# Design review: a nanobody against a bacterial BrnT family toxin

Target, the BrnT family toxin: MEFEWDSLKDQGNIKKHGISFDDAMQVFNDIHAIIIPDDRFDYQEDRFIITGEIMGRIHVVAYCERENNITRIISARKATRREVKRYANS

Starting nanobody: DVQLVESGGGLVQPGGSLRLSCAASGDTKNIIRVGWYRQAPGKQRELVATILLRLPPKYADSVKGRFTISRDNAKNTVYLQMNSLRPEDTAVYYCNAIVYLGPDYLANYWGQGTLVTVSS

This is the structural model for those sequences.
């Protein structure tokens, strides 16, 4: 699995949420992770939300799939209490 | 509702192999994760292997390299191939499915379990 992202969005995510996309990649190694489709808007691409552990805390990472098994990271943040509960109940 | 039926358990000698099946039926189109759990006597249930929507399979460290999870979407069936079995793999194995019903609505379904005994 290979990853890509916009470097300016990565910098913004660090400032806003305190997590880099390089660290966010760890969520894809969590055996307990949950993935749901992100269909809240009419995106031009299929988007997904993965919830899982990064460095001991539950996070939510938005991503999409590109050609050739490339995963594009769009955003990452700490999970809310509701999202942590959903992860724990899965 | 989703119904899960496990099969393929049994008695095997150490070093042997078994293939478990989990057949899903009912309202299966929104399954987002299928997992195999196991529970040995006197122990807590533990996650062994998962297949998430569109991602590669993941495994617990204790079974990496010995167990393989796979799926047949046409049959709505998930398999657990268990090789190089050890006595500590003895447990009831459960299939679990998580169904996406909406942003705040995930449903959890469990099978009845299939017993795997690894013994001389």
């Amino acid at each position: 699995m290979e990853f890509e992202w916009d470097s300016l969005k990565d910098q913004g995510n660090i400032k806003k949420h305190g997590i880099s996309f390089d660290d966010a990649m760890q969520v894809f190694n969590d055996i307990h992770a949950i993935i749901i489709p992100d269909d809240r808007f009419d995106y031009q691409e299929d988007r997904f939300i993965i919830t899982g552990e990064i460095m001991g805390r539950i996070h939510v990472v938005a991503y999409c799939e590109r050609e050739n098994n490339i995963t594009r990271i769009i955003s990452a943040r700490k999970a809310t209490r509701r999202e942590v509960k959903r992860y724990a109940n899965s | 509702d989703v119904q899960l039926v496990e099969s393929g358990g049994g008695l095997v000698q150490p070093g042997g192999s078994l293939r478990l099946s989990c057949a899903a039926s009912g309202d299966t189109k929104n399954i987002i994760r299928v997992g195999w759990y196991r529970q040995a006597p006197g122990k807590q249930r533990e996650l062994v292997a998962t297949i998430l929507l569109r991602l590669p399979p993941k495994y617990a460290d204790s079974v990496k390299g010995r167990f393989t999870i796979s799926r047949d979407n046409a049959k709505n069936t998930v398999y657990l191939q268990m090789n190089s079995l050890r006595p500590e793999d003895t447990a009831v194995y459960y299939c679990n499915a998580i169904v996406y019903l909406g942003p705040d609505y995930l449903a959890n379904y469990w099978g009845q379990g299939t017993l795997v005994t690894v013994s001389s």

Residues are numbered sequentially along each chain, not by an antibody scheme. The structures and binding effects here are model predictions and may differ from what experiments would show.

The site centers on the target's Ile31–Ala33 loop and the hydrophobic Ile34–Pro37 strand that follows it. At the start, the binder's CDR1 hydrogen-bonds to that loop, while CDR2 covers target Phe28 and Ile35 and reaches Phe48 and Glu65. CDR3 meets target Ile36, Pro37 and the C-terminal stretch from Arg86 to Ser90.

## 1. p.Arg33Lys/p.Leu52Ile

The call for p.Arg33Lys/p.Leu52Ile is that predicted binding is up on the starting design. Binder Arg33 hydrogen-bonds only to the backbone of target His32, whereas Lys33 also reaches those of Ile31 and Ala33. Ile52 keeps leucine's contacts with target Ala33 and Ile35, and binder Pro56 loosens from target Met1. Lysine's compact charged tip may suit the loop's carbonyls, though neither edit is tested alone. Both enter the working design.

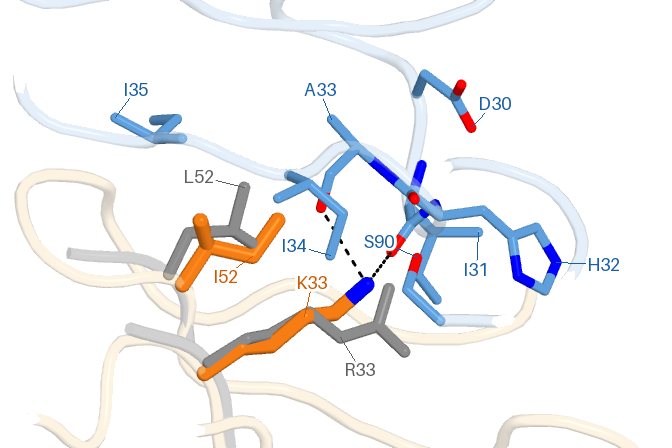
Binder edits p.Arg33Lys/p.Leu52Ile beside target Asp30–Ile35, with old side chains gray, new ones orange and target residues blue. Only one of the repeated predictions is pictured each time, with dashes for its possible hydrogen bonds; some don't hold up in repeat predictions, and the text doesn't count them.

## 2. p.Ile32Val/p.Pro56Ala

With p.Ile32Val/p.Pro56Ala introduced, computed affinity holds steady. Binder position 32 only grazes the target strand before and after, and Ala56 gives up a marginal contact with target Met1. Binder Lys33 and Ile98 pick up target Ile34 without evident net benefit. Neither edit is kept.

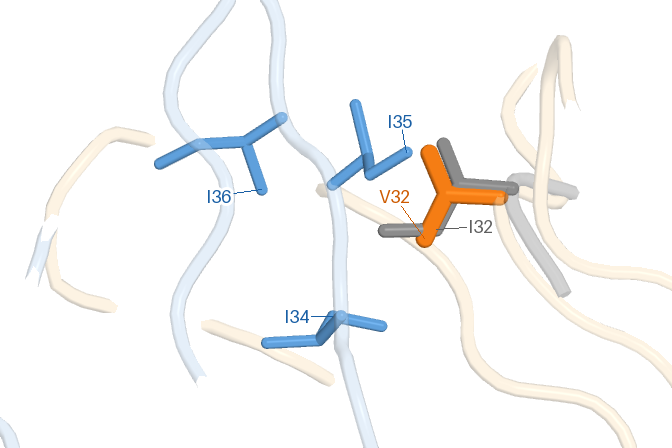
Binder edit p.Ile32Val near target Ile34, Ile35 and Ile36.

## 3. p.Tyr100Phe

Predicted binding by the p.Tyr100Phe variant trails the working design's by a wide margin. Binder Tyr100 rests against target Ile36 and Pro37, but the variant cannot be placed reliably on the target. Only a hydroxyl is removed, and it has no identified hydrogen bond to the target, so the contacts do not explain the drop. The working design is unchanged.

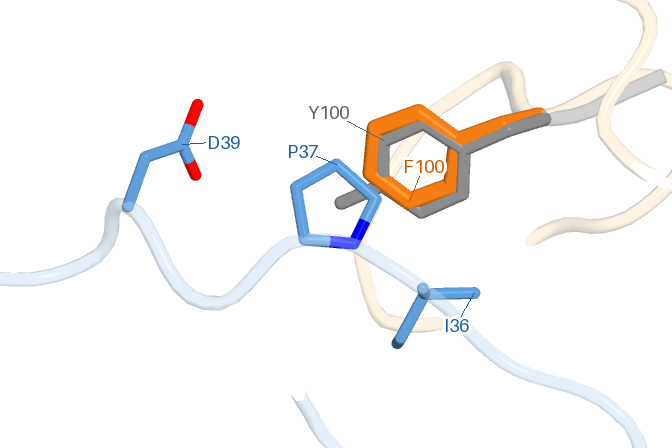
Binder edit p.Tyr100Phe with target Ile36, Pro37 and Asp39.

## 4. p.Lys58Leu/p.Tyr100Phe

In silico, the affinity of the p.Lys58Leu/p.Tyr100Phe variant improves over the working design. Leu58 loses lysine's hydrogen bond to the target Phe28 backbone but stays against Ile31, while Phe100 covers target Ile36 and Pro37 as tyrosine does. Only Leu58 separates this variant from the previous one, so it makes the difference when Phe100 is present, perhaps because a nonpolar side chain better suits target Ile31. Both edits are carried forward.

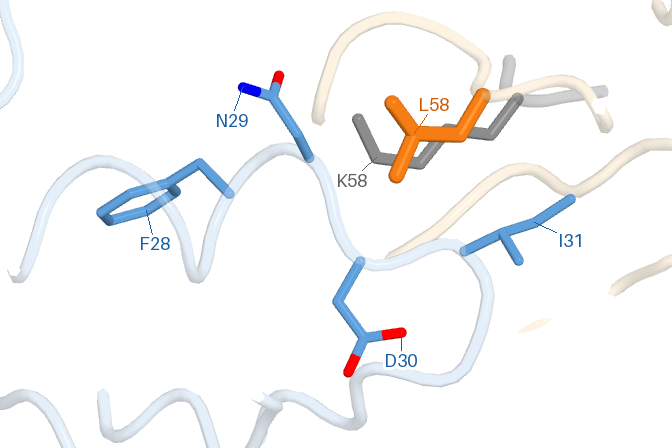
Binder edit p.Lys58Leu beside target Phe28–Ile31.

## 5. p.Ile32Phe/p.Leu58Ser

For p.Ile32Phe/p.Leu58Ser, we expect much weaker binding than the working design's. No dependable complex emerges. Phenylalanine may be too bulky where binder Ile32 skims the target strand, and serine would remove much of Leu58's nonpolar surface against target Ile31. Either could be responsible, and both are dropped.

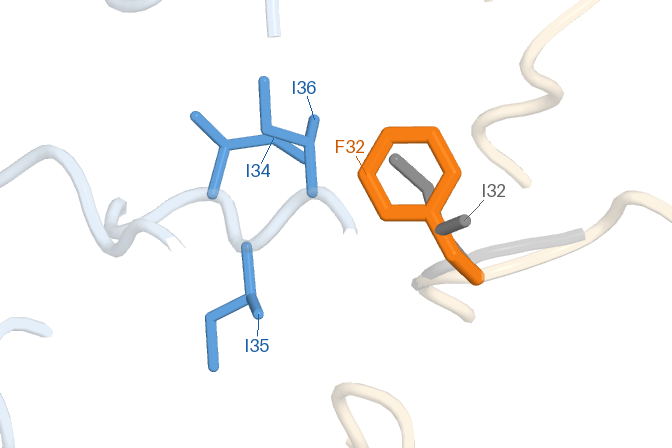
Binder edit p.Ile32Phe, laid onto the earlier design's pose, by target Ile34–Ile36.

## 6. p.Leu53Ala/p.Leu106Ser

Set against the working design, p.Leu53Ala/p.Leu106Ser is predicted to underperform badly. Beforehand, binder Leu53 only brushes target Ile35, while Leu106 leans on target Arg86. The variant's placement is uncertain, so lost hydrophobic surface is only a plausible cause. Both leucines stay.

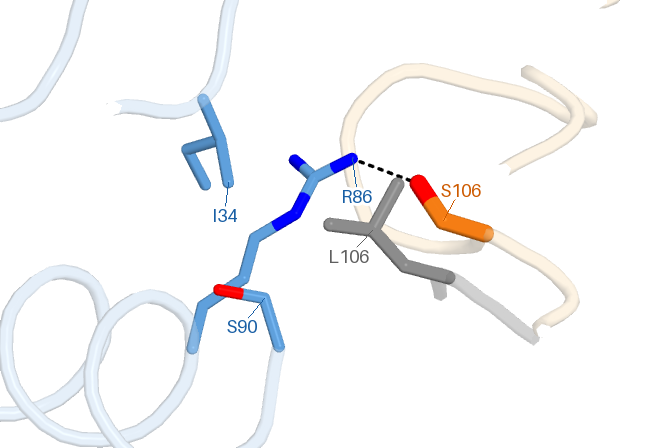
Binder edit p.Leu106Ser with target Ile34, Arg86 and Ser90.

## 7. p.Ile32Val/p.Ala107Pro

The prediction for p.Ile32Val/p.Ala107Pro is that binding is up. Val32 touches the target strand only lightly, and binder position 107 has no stable target contact as either residue. Elsewhere, binder Leu53 gains packing against target Phe48. Proline might steady CDR3 by restricting its backbone, but the edited residues' contacts explain little and neither edit is isolated. Both join the working design.

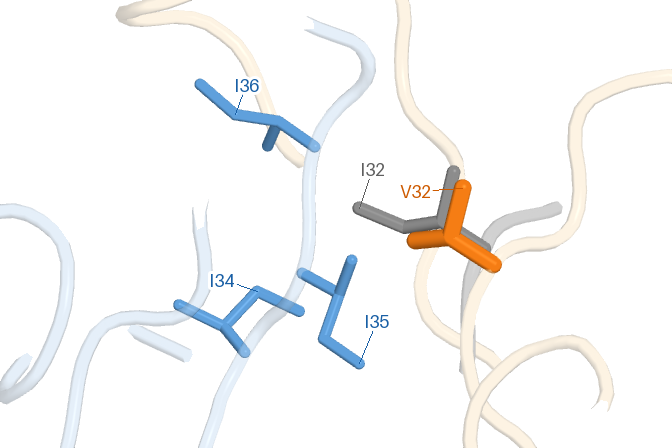
Binder edit p.Ile32Val alongside target Ile34–Ile36.

## 8. p.Leu55Tyr/p.Asn108His

With p.Leu55Tyr/p.Asn108His introduced, modelled affinity falls sharply. Binder Leu55 sits among target Met1, Phe28 and Ile35; Tyr55 leaves Phe28 and hydrogen-bonds to target Tyr63 and Glu65. His108 keeps the bond to the target Asn89 backbone and adds one to that of Ser90, while binder Pro56 loses target Met1. The extra hydrogen bonds may not repay the cost of burying polar groups and disturbing hydrophobic packing. Neither edit is kept.

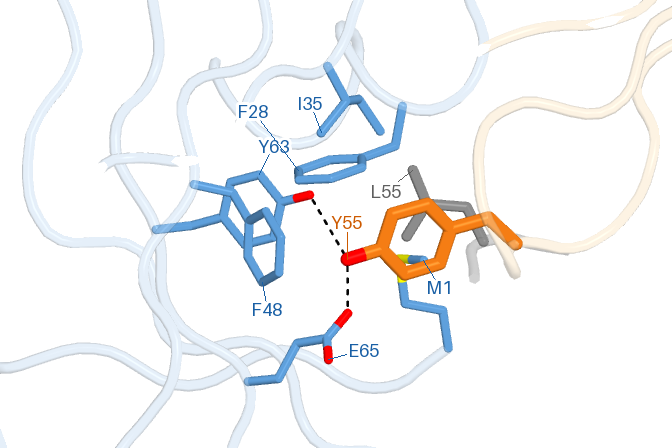
Binder edit p.Leu55Tyr among target Met1, Phe28, Ile35, Tyr63 and Glu65.

## 9. p.Thr50His/p.Asp104Ser

Computed binding by p.Thr50His/p.Asp104Ser lags far behind the working design's. Serine cannot make binder Asp104's salt bridges to target Arg82 and Arg86, and histidine may crowd the spot where binder Thr50 meets target Ile31. Without a trustworthy structure for the variant, both explanations remain inferences. The pair is set aside.

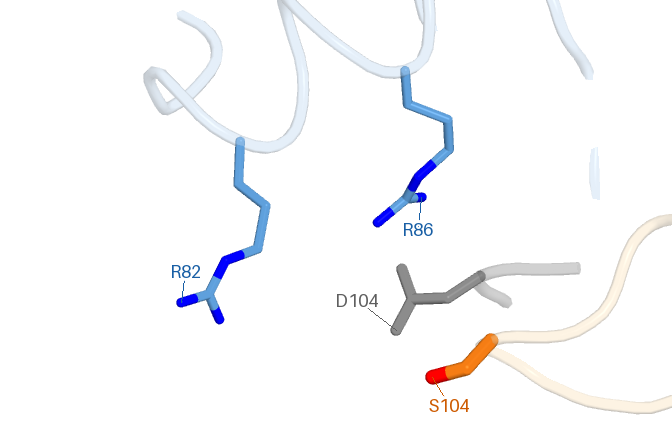
Binder edit p.Asp104Ser with target Arg82 and Arg86.

## 10. p.Thr50Asp/p.Leu53Val

In silico, affinity declines steeply with p.Thr50Asp/p.Leu53Val. The binding mode is unresolved. Aspartate would put a charge where binder Thr50 touches nonpolar target Ile31, and valine may fall short of target Ile35 and Phe48, which Leu53 reaches. The working design stands.

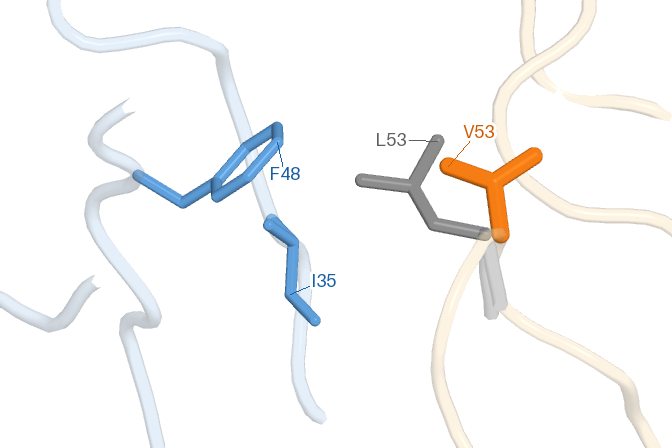
Binder edit p.Leu53Val, laid onto the earlier design's pose, near target Ile35 and Phe48.

## 11. p.Asn108Gln

For p.Asn108Gln, we expect binding on par with the working design's. The longer amide preserves the hydrogen bond to the target Asn89 backbone and adds contact with Ser90. That addition, at the very end of the target chain, seems to be worth little. Binder Asn108 stays.

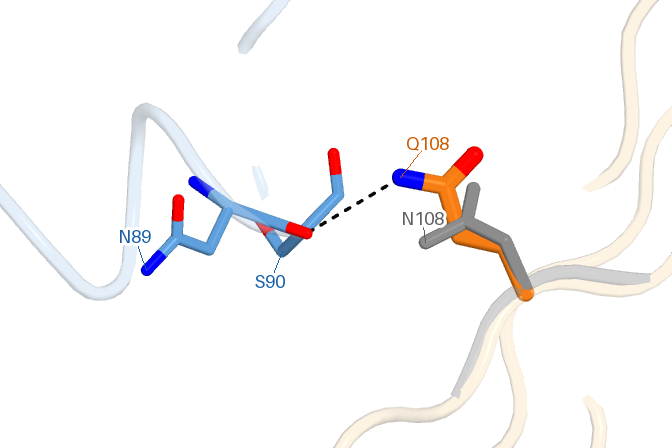
Binder edit p.Asn108Gln beside target Asn89 and Ser90.

## 12. p.Leu58Val/p.Phe100His

The pair p.Leu58Val/p.Phe100His stands far below the working design in predicted binding. Binder Leu58 lies against target Asn29 and Ile31, and Phe100 against target Ile36 and Pro37. Shorter valine and more polar histidine could each weaken a patch, though the variant has no reliable pose to confirm this. Both are discarded.

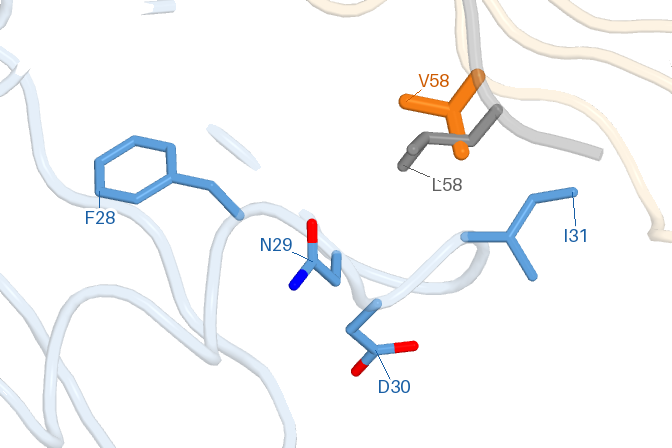
Binder edit p.Leu58Val near target Phe28–Ile31.

## 13. p.Arg54Gly

The call for p.Arg54Gly is that modelled binding is up. Glycine gives up the salt bridge to target Glu65 and scarcely reaches that residue. Binder Leu55 gains target Tyr63, while binder Leu53 loses target Ile35 and Phe48, and binder Lys33 loses target Ile34. The contacts alone would not suggest a gain; glycine's flexibility may let CDR2 settle with less strain. The edit is carried forward.

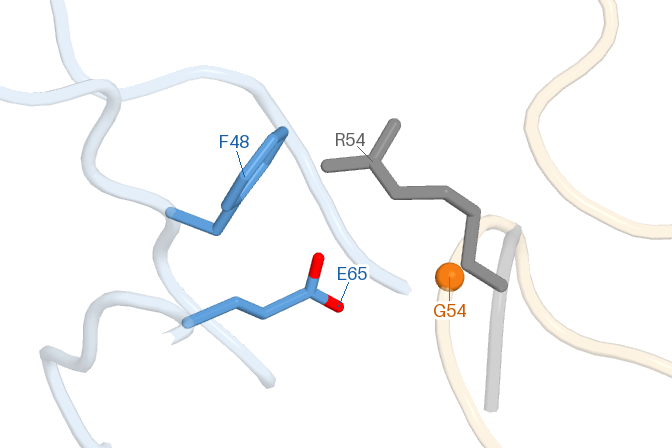
Binder edit p.Arg54Gly with target Phe48 and Glu65.

## 14. p.Lys33Ile/p.Leu55Trp

With p.Lys33Ile/p.Leu55Trp in place, predicted affinity drops heavily. No convincing bound arrangement is found. Isoleucine's side chain cannot replace Lys33's hydrogen bonds to the backbone of target Ile31 and Ala33, and tryptophan may overfill Leu55's space among target Met1, Phe28 and Tyr63. Neither is adopted.

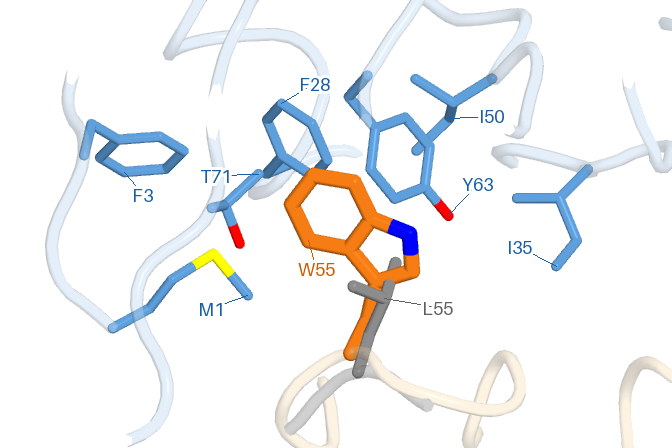
Binder edit p.Leu55Trp, laid onto the earlier design's pose, among target Met1, Phe28, Ile35 and Tyr63.

## 15. p.Leu58Tyr

Expected binding by the p.Leu58Tyr variant falls far short of the working design's. Its position on the target is unclear, but the loss belongs to this single edit. A long, rigid ring probably fits poorly where leucine meets target Asn29 and Ile31. Binder Leu58 stays.

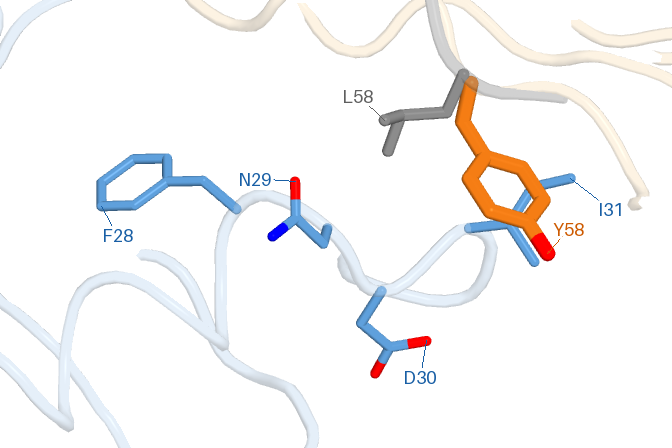
Binder edit p.Leu58Tyr, laid onto the earlier design's pose, beside target Phe28–Ile31.

## 16. p.Val32Ile/p.Phe100Tyr

In silico, the affinity of p.Val32Ile/p.Phe100Tyr declines relative to the working design. Binder position 32 shifts from target Ile35 to Ile34, while Tyr100 keeps target Ile36 and Pro37. Binder Leu55 trades target Tyr63 for Ile35, and binder Leu106 loses target Ile36. This rearranged packing may explain the decline, which cannot be assigned to either edit. The working design is unchanged.

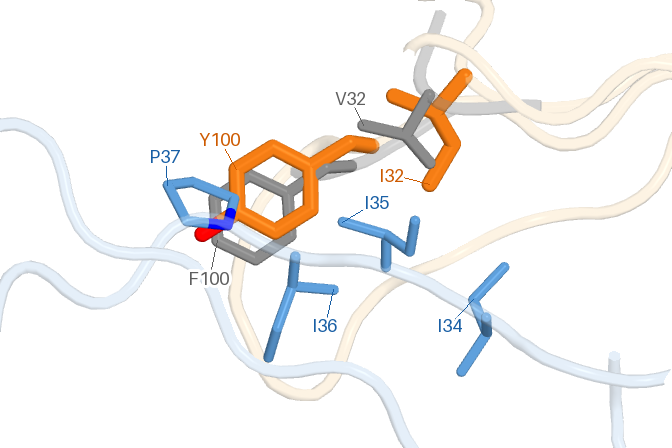
Binder edits p.Val32Ile/p.Phe100Tyr along target Ile34–Pro37.

## 17. p.Ile52Arg/p.Gly54Arg

For p.Ile52Arg/p.Gly54Arg, we expect far weaker binding than the working design's. Arg52 keeps target Ile35, loses Ala33 and hydrogen-bonds to the Phe28 backbone. Arg54 forms salt bridges with target Asp46 and Glu65. Binder Leu53 and Leu55 gain packing, but binder Thr50 loses target Ile31. A charge on a hydrophobic patch, along with the loss of glycine's freedom, may outweigh the new contacts. Neither edit is kept.

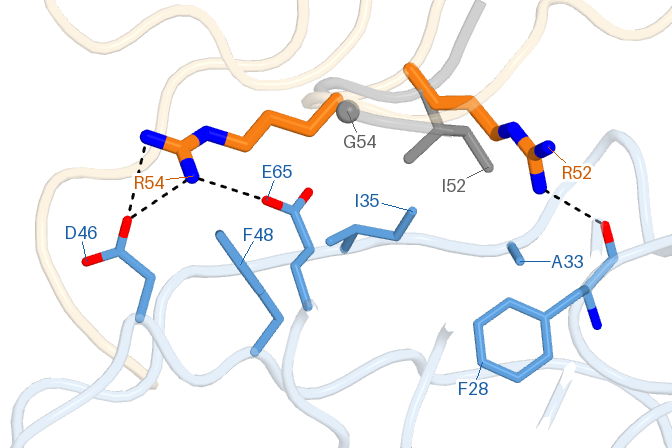
Binder edits p.Ile52Arg/p.Gly54Arg with target Phe28, Ala33, Ile35, Asp46, Phe48 and Glu65.

## The resulting design and what the target favors

The best design is variant 13, which carries p.Ile32Val/p.Arg33Lys/p.Leu52Ile/p.Arg54Gly/p.Lys58Leu/p.Tyr100Phe/p.Ala107Pro. It is predicted to bind far better than the start, with a confidently modelled interface.

Final sequence: DVQLVESGGGLVQPGGSLRLSCAASGDTKNIVKVGWYRQAPGKQRELVATIILGLPPLYADSVKGRFTISRDNAKNTVYLQMNSLRPEDTAVYYCNAIVFLGPDYLPNYWGQGTLVTVSS

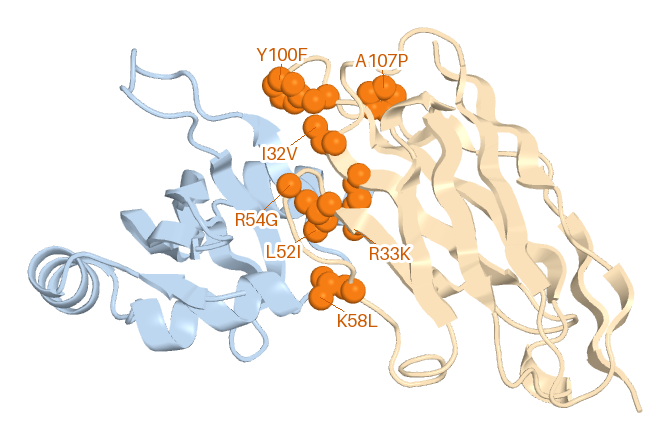
The whole final complex, with the target pale blue, the binder pale orange and side chains that differ from the start as orange spheres.

The predictions favor a mostly nonpolar binder face with moderately sized side chains. Binder Leu47, Thr50 and Leu58 surround target Ile31; binder Val32 and Ile52 cover target Ile35; and binder Leu55 fits among target Met1, Phe28 and Tyr63. Binder Phe100 and Leu106 meet target Ile36, although phenylalanine fares well only alongside Leu58.

The favored design anchors this face with binder Lys33 on the target loop's backbone, binder Asp104 opposite target Arg82, and the backbone of binder Pro103 bonded to target Arg86. Glycine is preferred to arginine at binder position 54, and proline is accommodated at 107.

The predictions argue against tyrosine at binder position 58. With less certainty, because the edits come in pairs, they also disfavor aromatic bulk at 32 and 55, histidine or aspartate at 50, arginine at 52, shortening the leucines at 53, 58 and 106, and removing the charges at 33 and 104. Extra hydrogen bonds or salt bridges are not enough to improve predicted binding, and preserving the hydrophobic fit appears to matter more.